Scientist: The target is the HPr domain-containing protein from Robinsoniella, and the binder is a nanobody.
Target sequence: MVNYTIKLKSFEDIYEFVKKCNQLDCDADLICGRATVDAKSLLGVFSLDINRSLKLAINTNNPFLAERIMEPYIAA
Starting binder sequence: EVQLVESGGGVVQPGGSLRLSCVASRIGYRLLLTAWYRQTPGNQRDWLATIVVNGKQWYADSVKGRFTVSRDNAKNTVYLQMNSLRPEDTALYYCRDLLDDYWGQGTLVTVSS

Co-folded model of the target and the binder:
């Protein structure tokens, strides 16, 4: 299980982020405050208040691949 | 199979307003995540706005402040209110169901003096 702080700024970011999450062969959750949604769900992710801090939790055996895929969204 | 049906397009002078509507062809098909796009000849479809069934709204910078997306849950209808229309808003306007990737055939908006 790895966690990232991520930033999504626009509709395109969200749409591509969910598409990238669907490339993962494992579970991934996006956490905003007390809300948790499936990071692979467009409806779930679009329902969040993305102006708040977002945490992506990925249940992976390959954290290097997960980081490579998610790099564009990881907050510096 | 579901098709979306747009309506409310027409000819309007610059500065005018129109309200577009989007419904699903199948009774009982719920519109949960709906987006509006527009297309001019020779170009790709441009995203304008998205509305979630919970009321959350998203806008492209090009239309923010002029266009408003909304929904009427009882009528299962999504709207695009377009104000302060400009000639560059002339396009074919589509609604799209983002969950199942259904599109309408489009409604034409012409802004011309």
């Amino acid at each position: 299980m790895v966690n990232y702080t991520i930033k999504l700024k626009s509709f395109e970011d969200i749409y591509e982020f969910v598409k990238k999450c669907n490339q993962l062969d494992c579970d991934a959750d996006l956490i905003c405050g007390r809300a948790t949604v499936d990071a692979k769900s467009l409806l779930g992710v679009f329902s969040l208040d993305i102006n708040r801090s977002l945490k992506l939790a990925i249940n992976t055996n390959n954290p290097f691949l997960a980081e490579r895929i998610m790099e564009p969204y990881i907050a510096a | 199979e579901v098709q979306l049906v747009e309506s409310g397009g027409g000819v309007v002078q610059p500065g005018g307003s129109l309200r577009l509507s989007c419904v699903a062809s199948r009774i009982g098909y719920r519109l949960l995540l709906t987006a509006w796009y527009r297309q001019t000849p020779g170009n790709q479809r441009d995203w304008l706005a998205t509305i979630v069934v919970n009321g959350k709204q998203w806008y492209a910078d090009s239309v923010k402040g002029r266009f408003t997306v909304s929904r009427d849950n009882a009528k299962n209808t999504v709207y695009l209110q377009m104000n302060s229309l400009r000639p560059e808003d002339t396009a074919l306007y589509y609604c799209r169901d983002l969950l199942d990737d259904y599109w309408g055939q489009g409604t034409l908006v012409t802004v011309s003096s």
Structures and binding outcomes alike are computed here, not measured, so every effect is a prediction.

Scientist: Counting residues straight along each chain, the first mutation is K56N in the binder's CDR2. In the parent, K56 only grazes the target's F46 and L48. How is the predicted favourability of binding affected?

Colleague: It goes up, so N56 is carried forward. In the model, the N56 side chain hydrogen-bonds to the target's backbone at F46, S47 and L48. A likely reason is that a short, polar, uncharged side chain suits exposed backbone better than a long charged one that had found no partner.

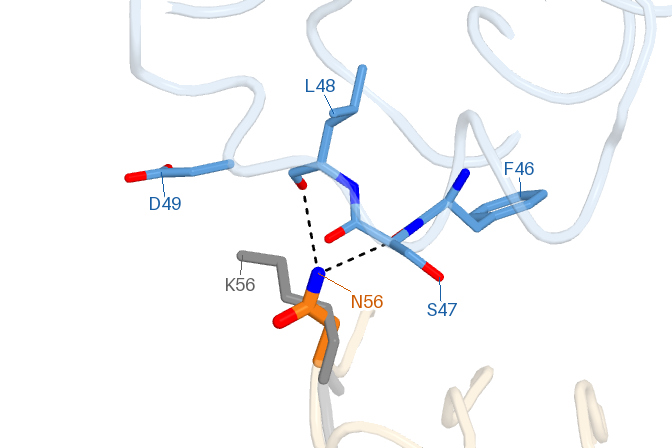
K56N, with the old side chain in gray, the new one in orange and the target's F46, S47, L48 and D49 in blue. Throughout, dashed lines are the polar contacts of just the one model drawn; the discussion ignores those that don't recur across predictions.

Scientist: Next is W58G, also in CDR2. The parent's W58 lies against the target's I14, F46 and I50. Affinity-enhancing, affinity-reducing or affinity-neutral?

Colleague: Affinity-neutral, by prediction, so the parent keeps W58. G58 has no side chain and does little more than brush F11. Elsewhere in the binder, W47 picks up E12, T50 picks up F46, and L98 shifts from F11 to F46. Those new contacts may offset the lost tryptophan, which would mean its bulk was contributing less than its size suggests.

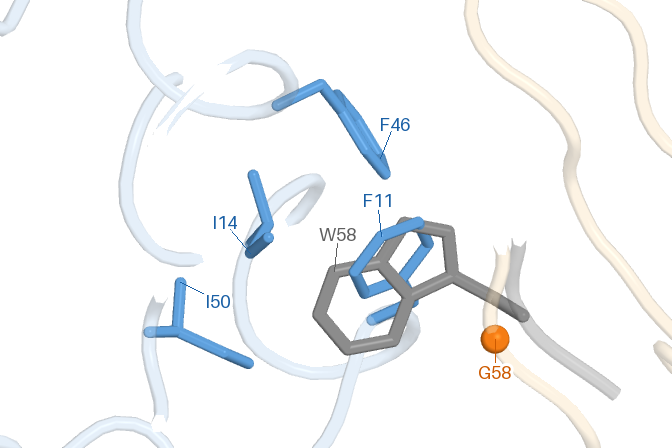
W58G, shown with the target's F11, I14, F46 and I50.

Scientist: Now a pair in CDR2, T50L + W58M. T50 touches the target's F11, and W58 still covers I14, F46 and I50. Can the pair be regarded as beneficial for engagement of the target?

Colleague: Yes, it is predicted to be beneficial, and both mutations enter the parent. L50 reaches F46 as well as F11. M58 keeps the old tryptophan contacts and adds S10 and F11, while the binder's V52 gains S47. The likely reason is that greasy, flexible side chains cover this oily patch well. The two arrive together, so neither can be given the credit.

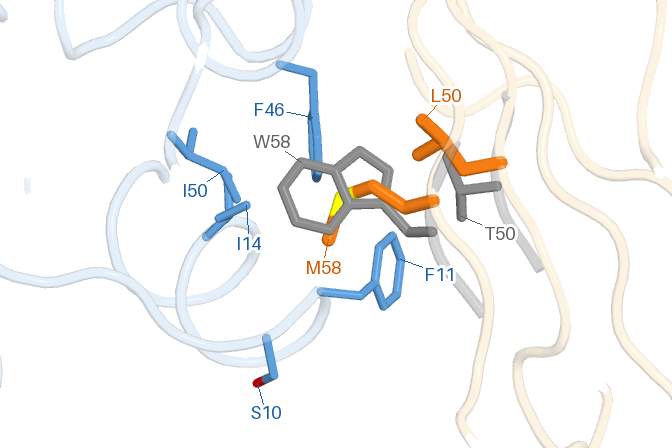
T50L + W58M, shown with the target's S10, F11, I14, F46 and I50.

Scientist: The next variant is L32D + L99P, one mutation in CDR1 and one in CDR3. Both leucines rest on the target's L43. A labmate thinks this variant binds more poorly than the parent. Is that so?

Colleague: No, it is predicted to bind more strongly, and D32 and P99 are carried forward. D32 still touches L43, while P99 has no lasting contact with the target. The contacts therefore don't explain the gain. At most, they suggest that a leucine at 99 isn't needed, and the pair can't be separated.

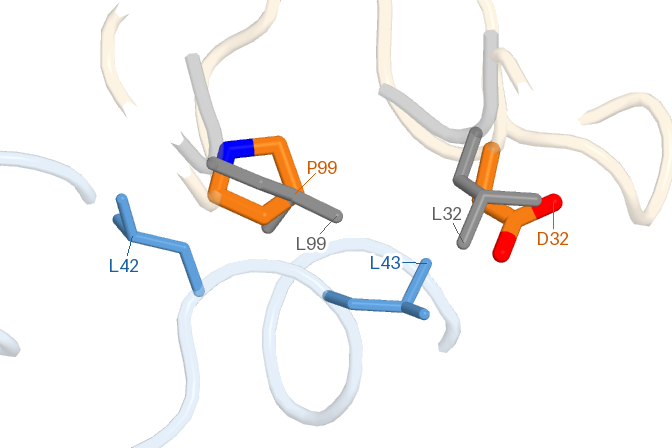
L32D + L99P, shown with the target's L42 and L43.

Scientist: Back to CDR2 with L50P. The parent's L50 sits on the target's F11 and F46. What happens to the predicted favourability of binding?

Colleague: It goes down, so L50 stays. P50 touches the same two phenylalanines, so the contact list doesn't show why. One possibility is that proline's smaller, rigid ring fills the space less well than leucine.

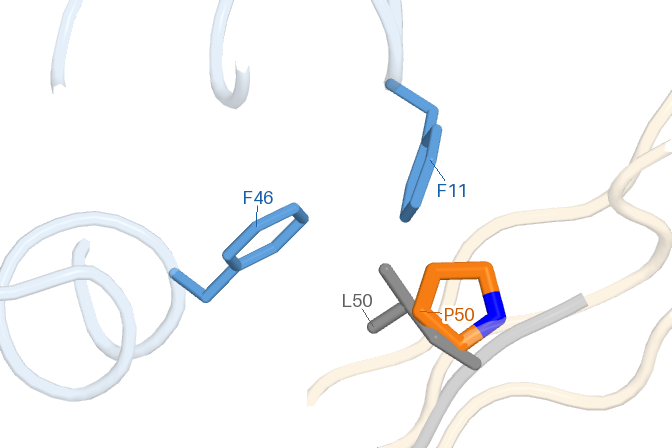
L50P, shown with the target's F11 and F46.

Scientist: Then M58K + R96Y. M58, in CDR2, covers the target's F11, I14, F46 and I50. R96, in CDR3, hydrogen-bonds to the target's Y15. How would you categorise the pair?

Colleague: Affinity-reducing, with a large predicted drop, so the parent is unchanged. The model doesn't settle on a reliable placement for this variant, which leaves no new contacts to interpret. K58 would bring a charge to an oily patch, and Y96 would give up the arginine's charge. Either could hurt, and the pair doesn't say which does.

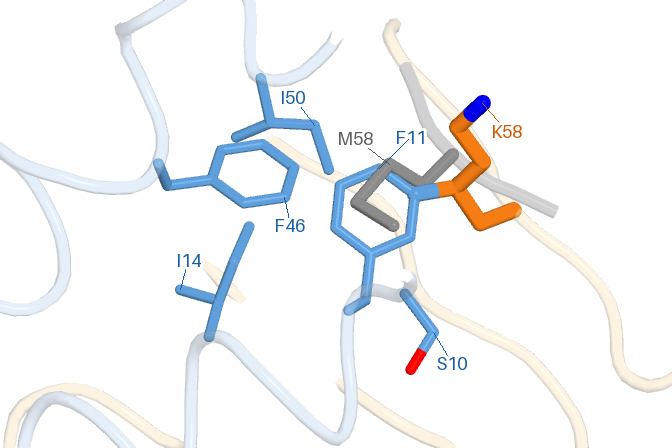
M58K, shown with the target's S10, F11, I14, F46 and I50.

Scientist: Next, L33Y + L98E. L33, in CDR1, nestles against the target's L42, L43 and F46, and L98, in CDR3, rests on F11. Is this pair beneficial for engagement?

Colleague: No, it is predicted to be strongly detrimental, and both leucines stay. Again the model finds no dependable pose. Y33 is bulkier and more polar than leucine, and E98 would set a negative charge beside F11. Both are plausible problems, but they can't be told apart here.

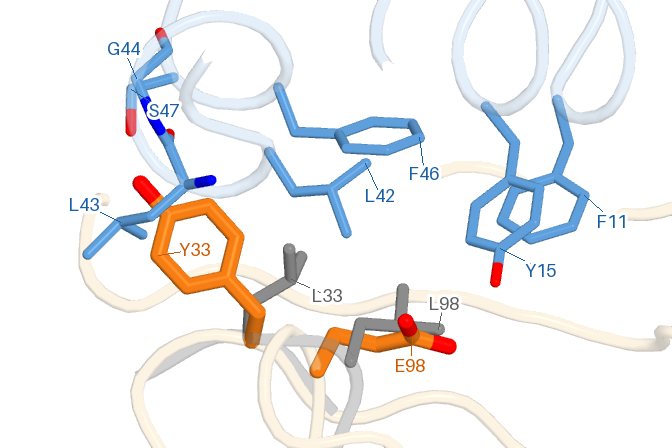
L33Y + L98E laid onto the earlier design's pose, with the target's F11, Y15, L42, L43, G44, F46 and S47.

Scientist: The same two positions, now as L33M + L98R. The parent's contacts are as before: L33 on L42, L43 and F46, and L98 on F11. My labmate expects weaker binding than the parent. Is that right?

Colleague: Yes, your labmate is right as far as the prediction goes, and the drop is large. The parent stands. No trustworthy pose emerges. Methionine is nearly as greasy as leucine, so the charge of R98 beside F11 is the easier suspect, though the pair doesn't prove it.

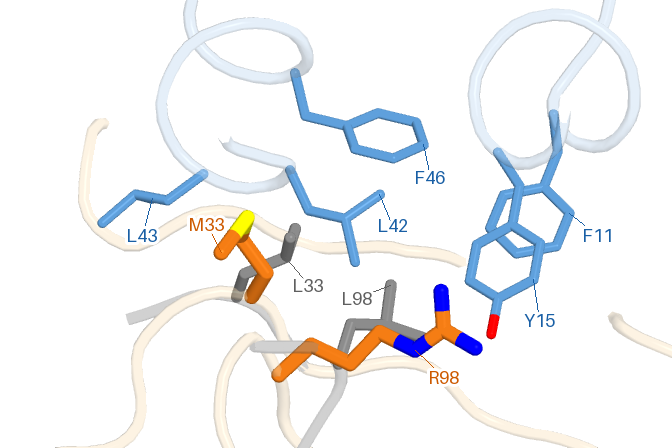
L33M + L98R laid onto the earlier design's pose, with the target's F11, Y15, L42, L43 and F46.

Scientist: Now L33A + R96G. That trims L33, which touches L42, L43 and F46, and R96, which hydrogen-bonds to Y15. Where does the predicted favourability go?

Colleague: Down, by a wide margin, so the parent keeps both residues. A33 just reaches L43, G96 has no lasting contact, and the binder's V52 loses S47. The likely reason is simple loss of size: both side chains become too small to hold their partners. How much each one costs is unknown.

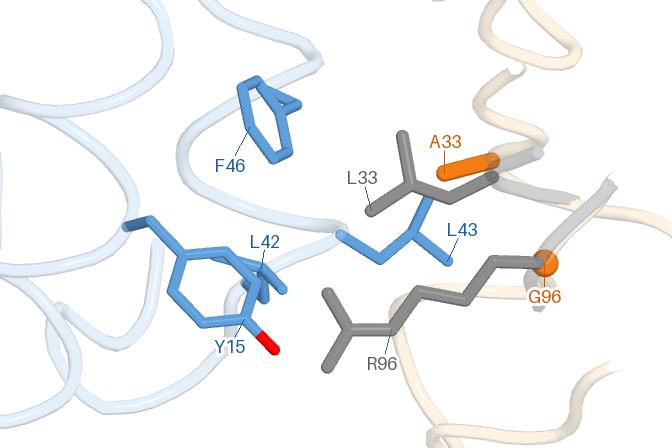
L33A + R96G, shown with the target's Y15, L42, L43 and F46.

Scientist: A single mutation in CDR1 next, D32E. The parent's D32 touches the target's L43. Enhancing, reducing or neutral?

Colleague: Affinity-neutral, by prediction, and the parent keeps D32. E32 also touches L43. The two side chains carry the same charge and differ only modestly in length, which probably explains why little changes.

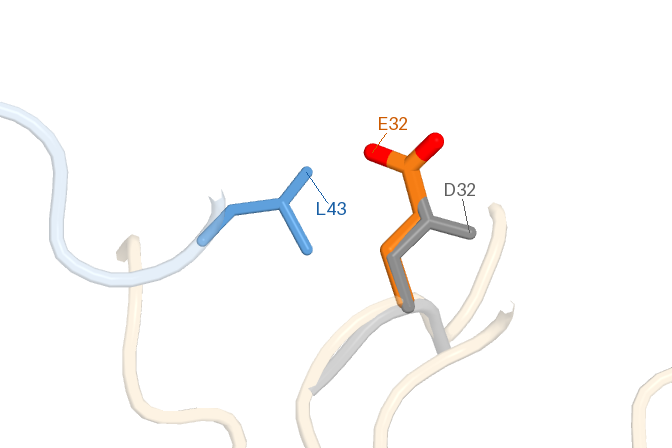
D32E, shown with the target's L43.

Scientist: Then V52I + L98M, in CDR2 and CDR3. V52 sits on the target's F46 and S47, and L98 on F11. Can this pair be called beneficial?

Colleague: No, it is predicted to be detrimental, and heavily so. The parent is kept. I52 holds F46 but loses S47, while M98 keeps F11 and adds Y15. Nearby, N54 loses its hydrogen bond to the S47 backbone and its packing there, and N56 loses its hydrogen bond to the F46 backbone. The damage may lie in that disturbed polar network, but which mutation causes it is unclear.

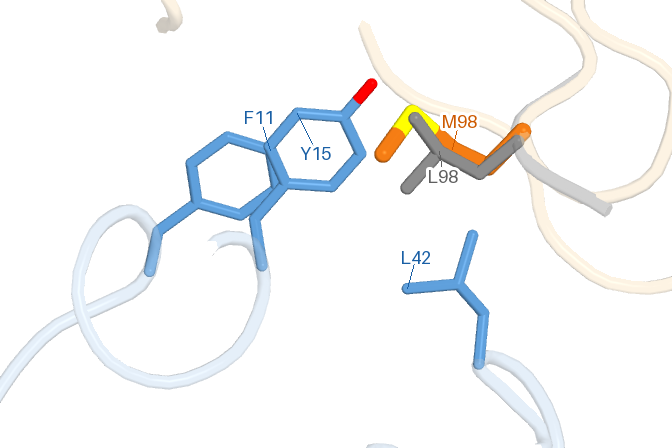
L98M, shown with the target's F11, Y15 and L42.

Scientist: L33F comes by itself. The parent's L33 lies against L42, L43 and F46. Does this variant bind more poorly than the parent, as my labmate believes?

Colleague: Yes, the prediction agrees with your labmate, and the loss is large, so L33 remains. The model gives no reliable pose. With nothing else changed, the fall belongs to this mutation. Phenylalanine is greasy too, so its larger, flat ring is the likely problem: the space beside L42, L43 and F46 seems not to accept it.

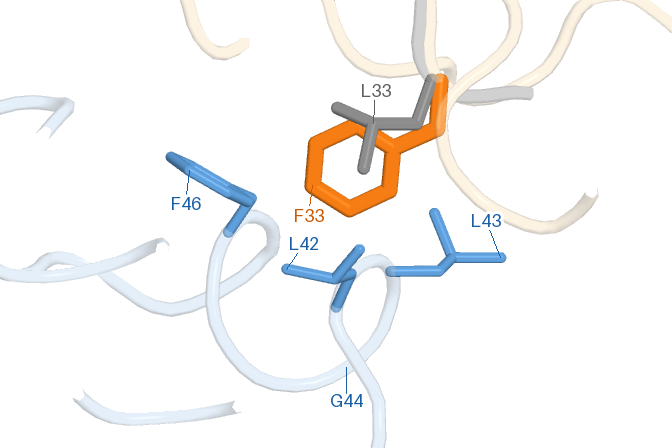
L33F laid onto the earlier design's pose, with the target's L42, L43, G44 and F46.

Scientist: What about L33I + L98I? These are leucine's closest relatives, at the positions that touch L42, L43 and F46 on one side and F11 on the other. How does the predicted favourability respond?

Colleague: It goes down sharply, and the parent stays. Yet I33 keeps all of L33's contacts, and I98 keeps F11 and gains Y15. The only listed loss is V52's contact with S47, which seems too little to explain the result. Isoleucine matches leucine in size and greasiness but is branched differently, so shape may matter here.

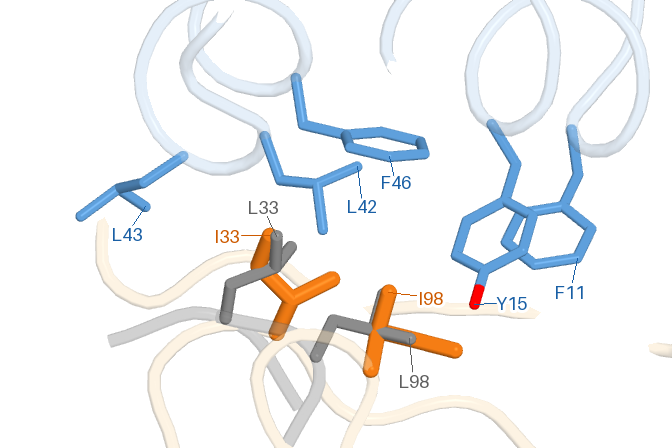
L33I + L98I, shown with the target's F11, Y15, L42, L43 and F46.

Scientist: Next is M58N + L98W. M58 covers F11, I14, F46 and I50, and L98 rests on F11. Which category does it fall into?

Colleague: Affinity-reducing, with a large predicted loss, so neither mutation is adopted. N58 is short and polar and only skims F46 and I50. W98 touches F11, Y15 and L42, and the binder's N54 no longer packs against S47. The thinner cover at 58 is a plausible cause, but the tryptophan could be as much to blame.

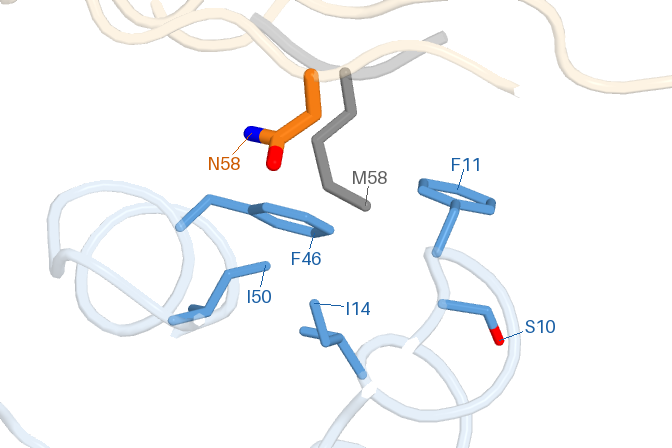
M58N, shown with the target's S10, F11, I14, F46 and I50.

Scientist: Now L50R + N56Q, both in CDR2. L50 sits on F11 and F46, and the N56 side chain hydrogen-bonds to the target's backbone at F46, S47 and L48. Is the pair beneficial?

Colleague: No, the prediction is strongly detrimental, and the parent holds. There is no dependable pose. R50 would put a charge against two phenylalanines, which is the likelier trouble. Q56 keeps the same polar group on a longer chain, and its share can't be separated.

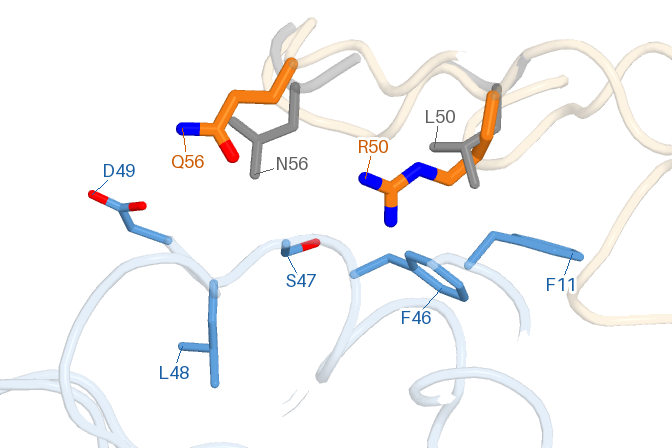
L50R + N56Q laid onto the earlier design's pose, with the target's F11, F46, S47, L48 and D49.

Scientist: The same positions again, as L50F + N56I. The parent still has L50 on the two phenylalanines and N56 bonded to that backbone. My labmate says this one binds more poorly. Do you agree?

Colleague: Yes, the predicted binding is weaker, and the parent is retained. F50 still touches F11 and F46. I56 lies on S47 and L48 but can't make the side-chain hydrogen bonds, which is the likeliest cost. N54 also loses its packing on S47, and M58 lets go of I14 and F46, so F50 may share the blame.

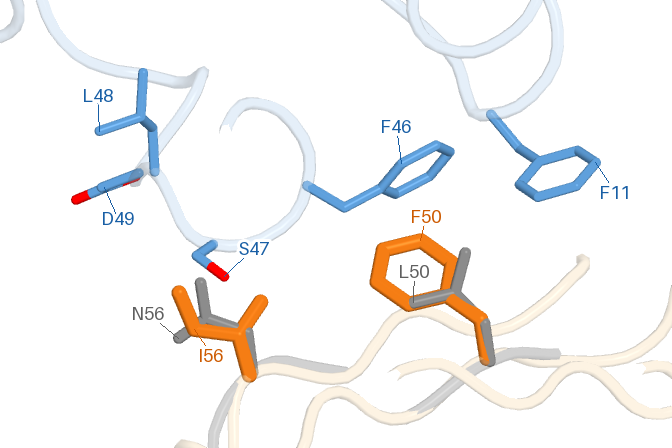
L50F + N56I, shown with the target's F11, F46, S47, L48 and D49.

Scientist: Then L33A + N54H. L33 has its usual place on L42, L43 and F46. N54, in CDR2, packs against S47 and hydrogen-bonds through its side chain to the S47 backbone. What does this do to the predicted favourability?

Colleague: It falls a long way, and the parent is unchanged. The model offers no reliable pose. A33 is probably too small to fill leucine's place. H54 is bulkier than asparagine and may not fit against S47, but its effect isn't isolated.

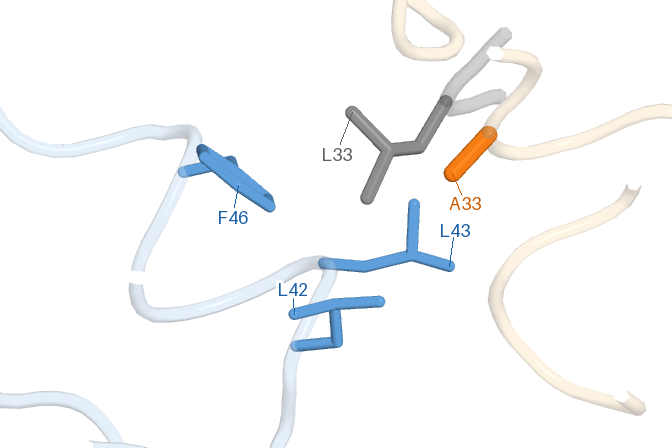
L33A, shown with the target's L42, L43 and F46.

Scientist: And V52H, alone in CDR2? The parent's V52 touches F46 and S47. Enhancing, reducing or neutral?

Colleague: Affinity-neutral, by prediction, so V52 stays. The H52 side chain hydrogen-bonds to the L43 backbone and touches L43, F46 and S47. In exchange, N54 loses its packing on S47, N56 its hydrogen bond to the L48 backbone, and M58 its contact with I50. The gains and losses plausibly cancel.

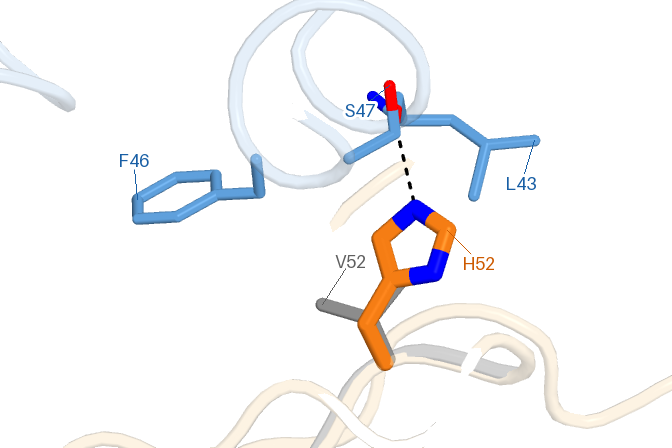
V52H, shown with the target's L43, F46 and S47.

Scientist: Which design is the overall best, then?

Colleague: The parent that has stood since L32D + L99P. It differs from the start by K56N, T50L, W58M, L32D and L99P. It is predicted to bind far better than the starting design, with a confidently modelled interface, though whether it really binds is unknown.
Final binder sequence: EVQLVESGGGVVQPGGSLRLSCVASRIGYRLDLTAWYRQTPGNQRDWLALIVVNGNQMYADSVKGRFTVSRDNAKNTVYLQMNSLRPEDTALYYCRDLPDDYWGQGTLVTVSS

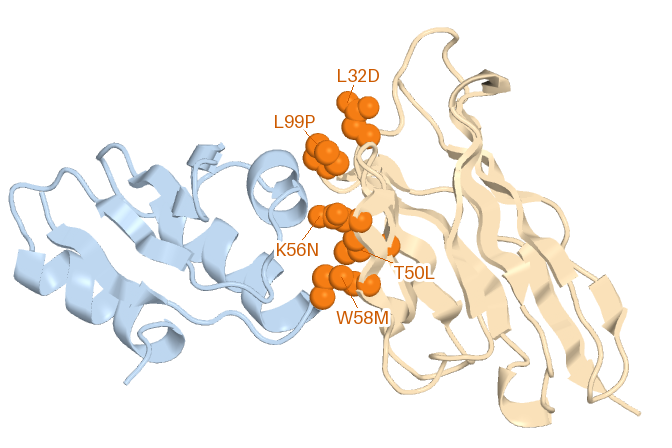
The whole final complex, with the target in pale blue, the binder in pale orange and the side chains that differ from the start as orange spheres.

Scientist: What does this target want from a binder?

Colleague: The predictions favor greasy side chains of the right shape over its oily surface, with small polar ones beside them to hold its backbone.

Position 33 is the strictest. Leucine fits against L42, L43 and F46, and every replacement tried there comes with a large predicted loss. Only phenylalanine was tested alone, so that is the firmest case. Leucine at 98, on F11, also looks worth keeping: charged, aromatic and other greasy replacements all sit in much weaker variants, but always beside a second mutation.

At 50, leucine suits F11 and F46. Proline alone is worse, and arginine and phenylalanine appear only in weaker pairs. At 58, methionine covers F11, I14, F46 and I50 well. Lysine and asparagine there belong to poor pairs, yet glycine cost nothing in the earlier tryptophan parent, so the need for bulk is less certain.

At 56, asparagine is favored for its side-chain hydrogen bonds to the backbone of F46, S47 and L48. N54 does a similar job at S47, and R96 bonds to Y15. Both look worth keeping, though neither was tested alone.

Positions 32 and 52 are more forgiving: aspartate and glutamate are equivalent at 32, as are valine and histidine at 52. Avoid placing charge against F11 and F46, forcing an aromatic ring in at 33, or giving up the polar grip on the backbone around S47.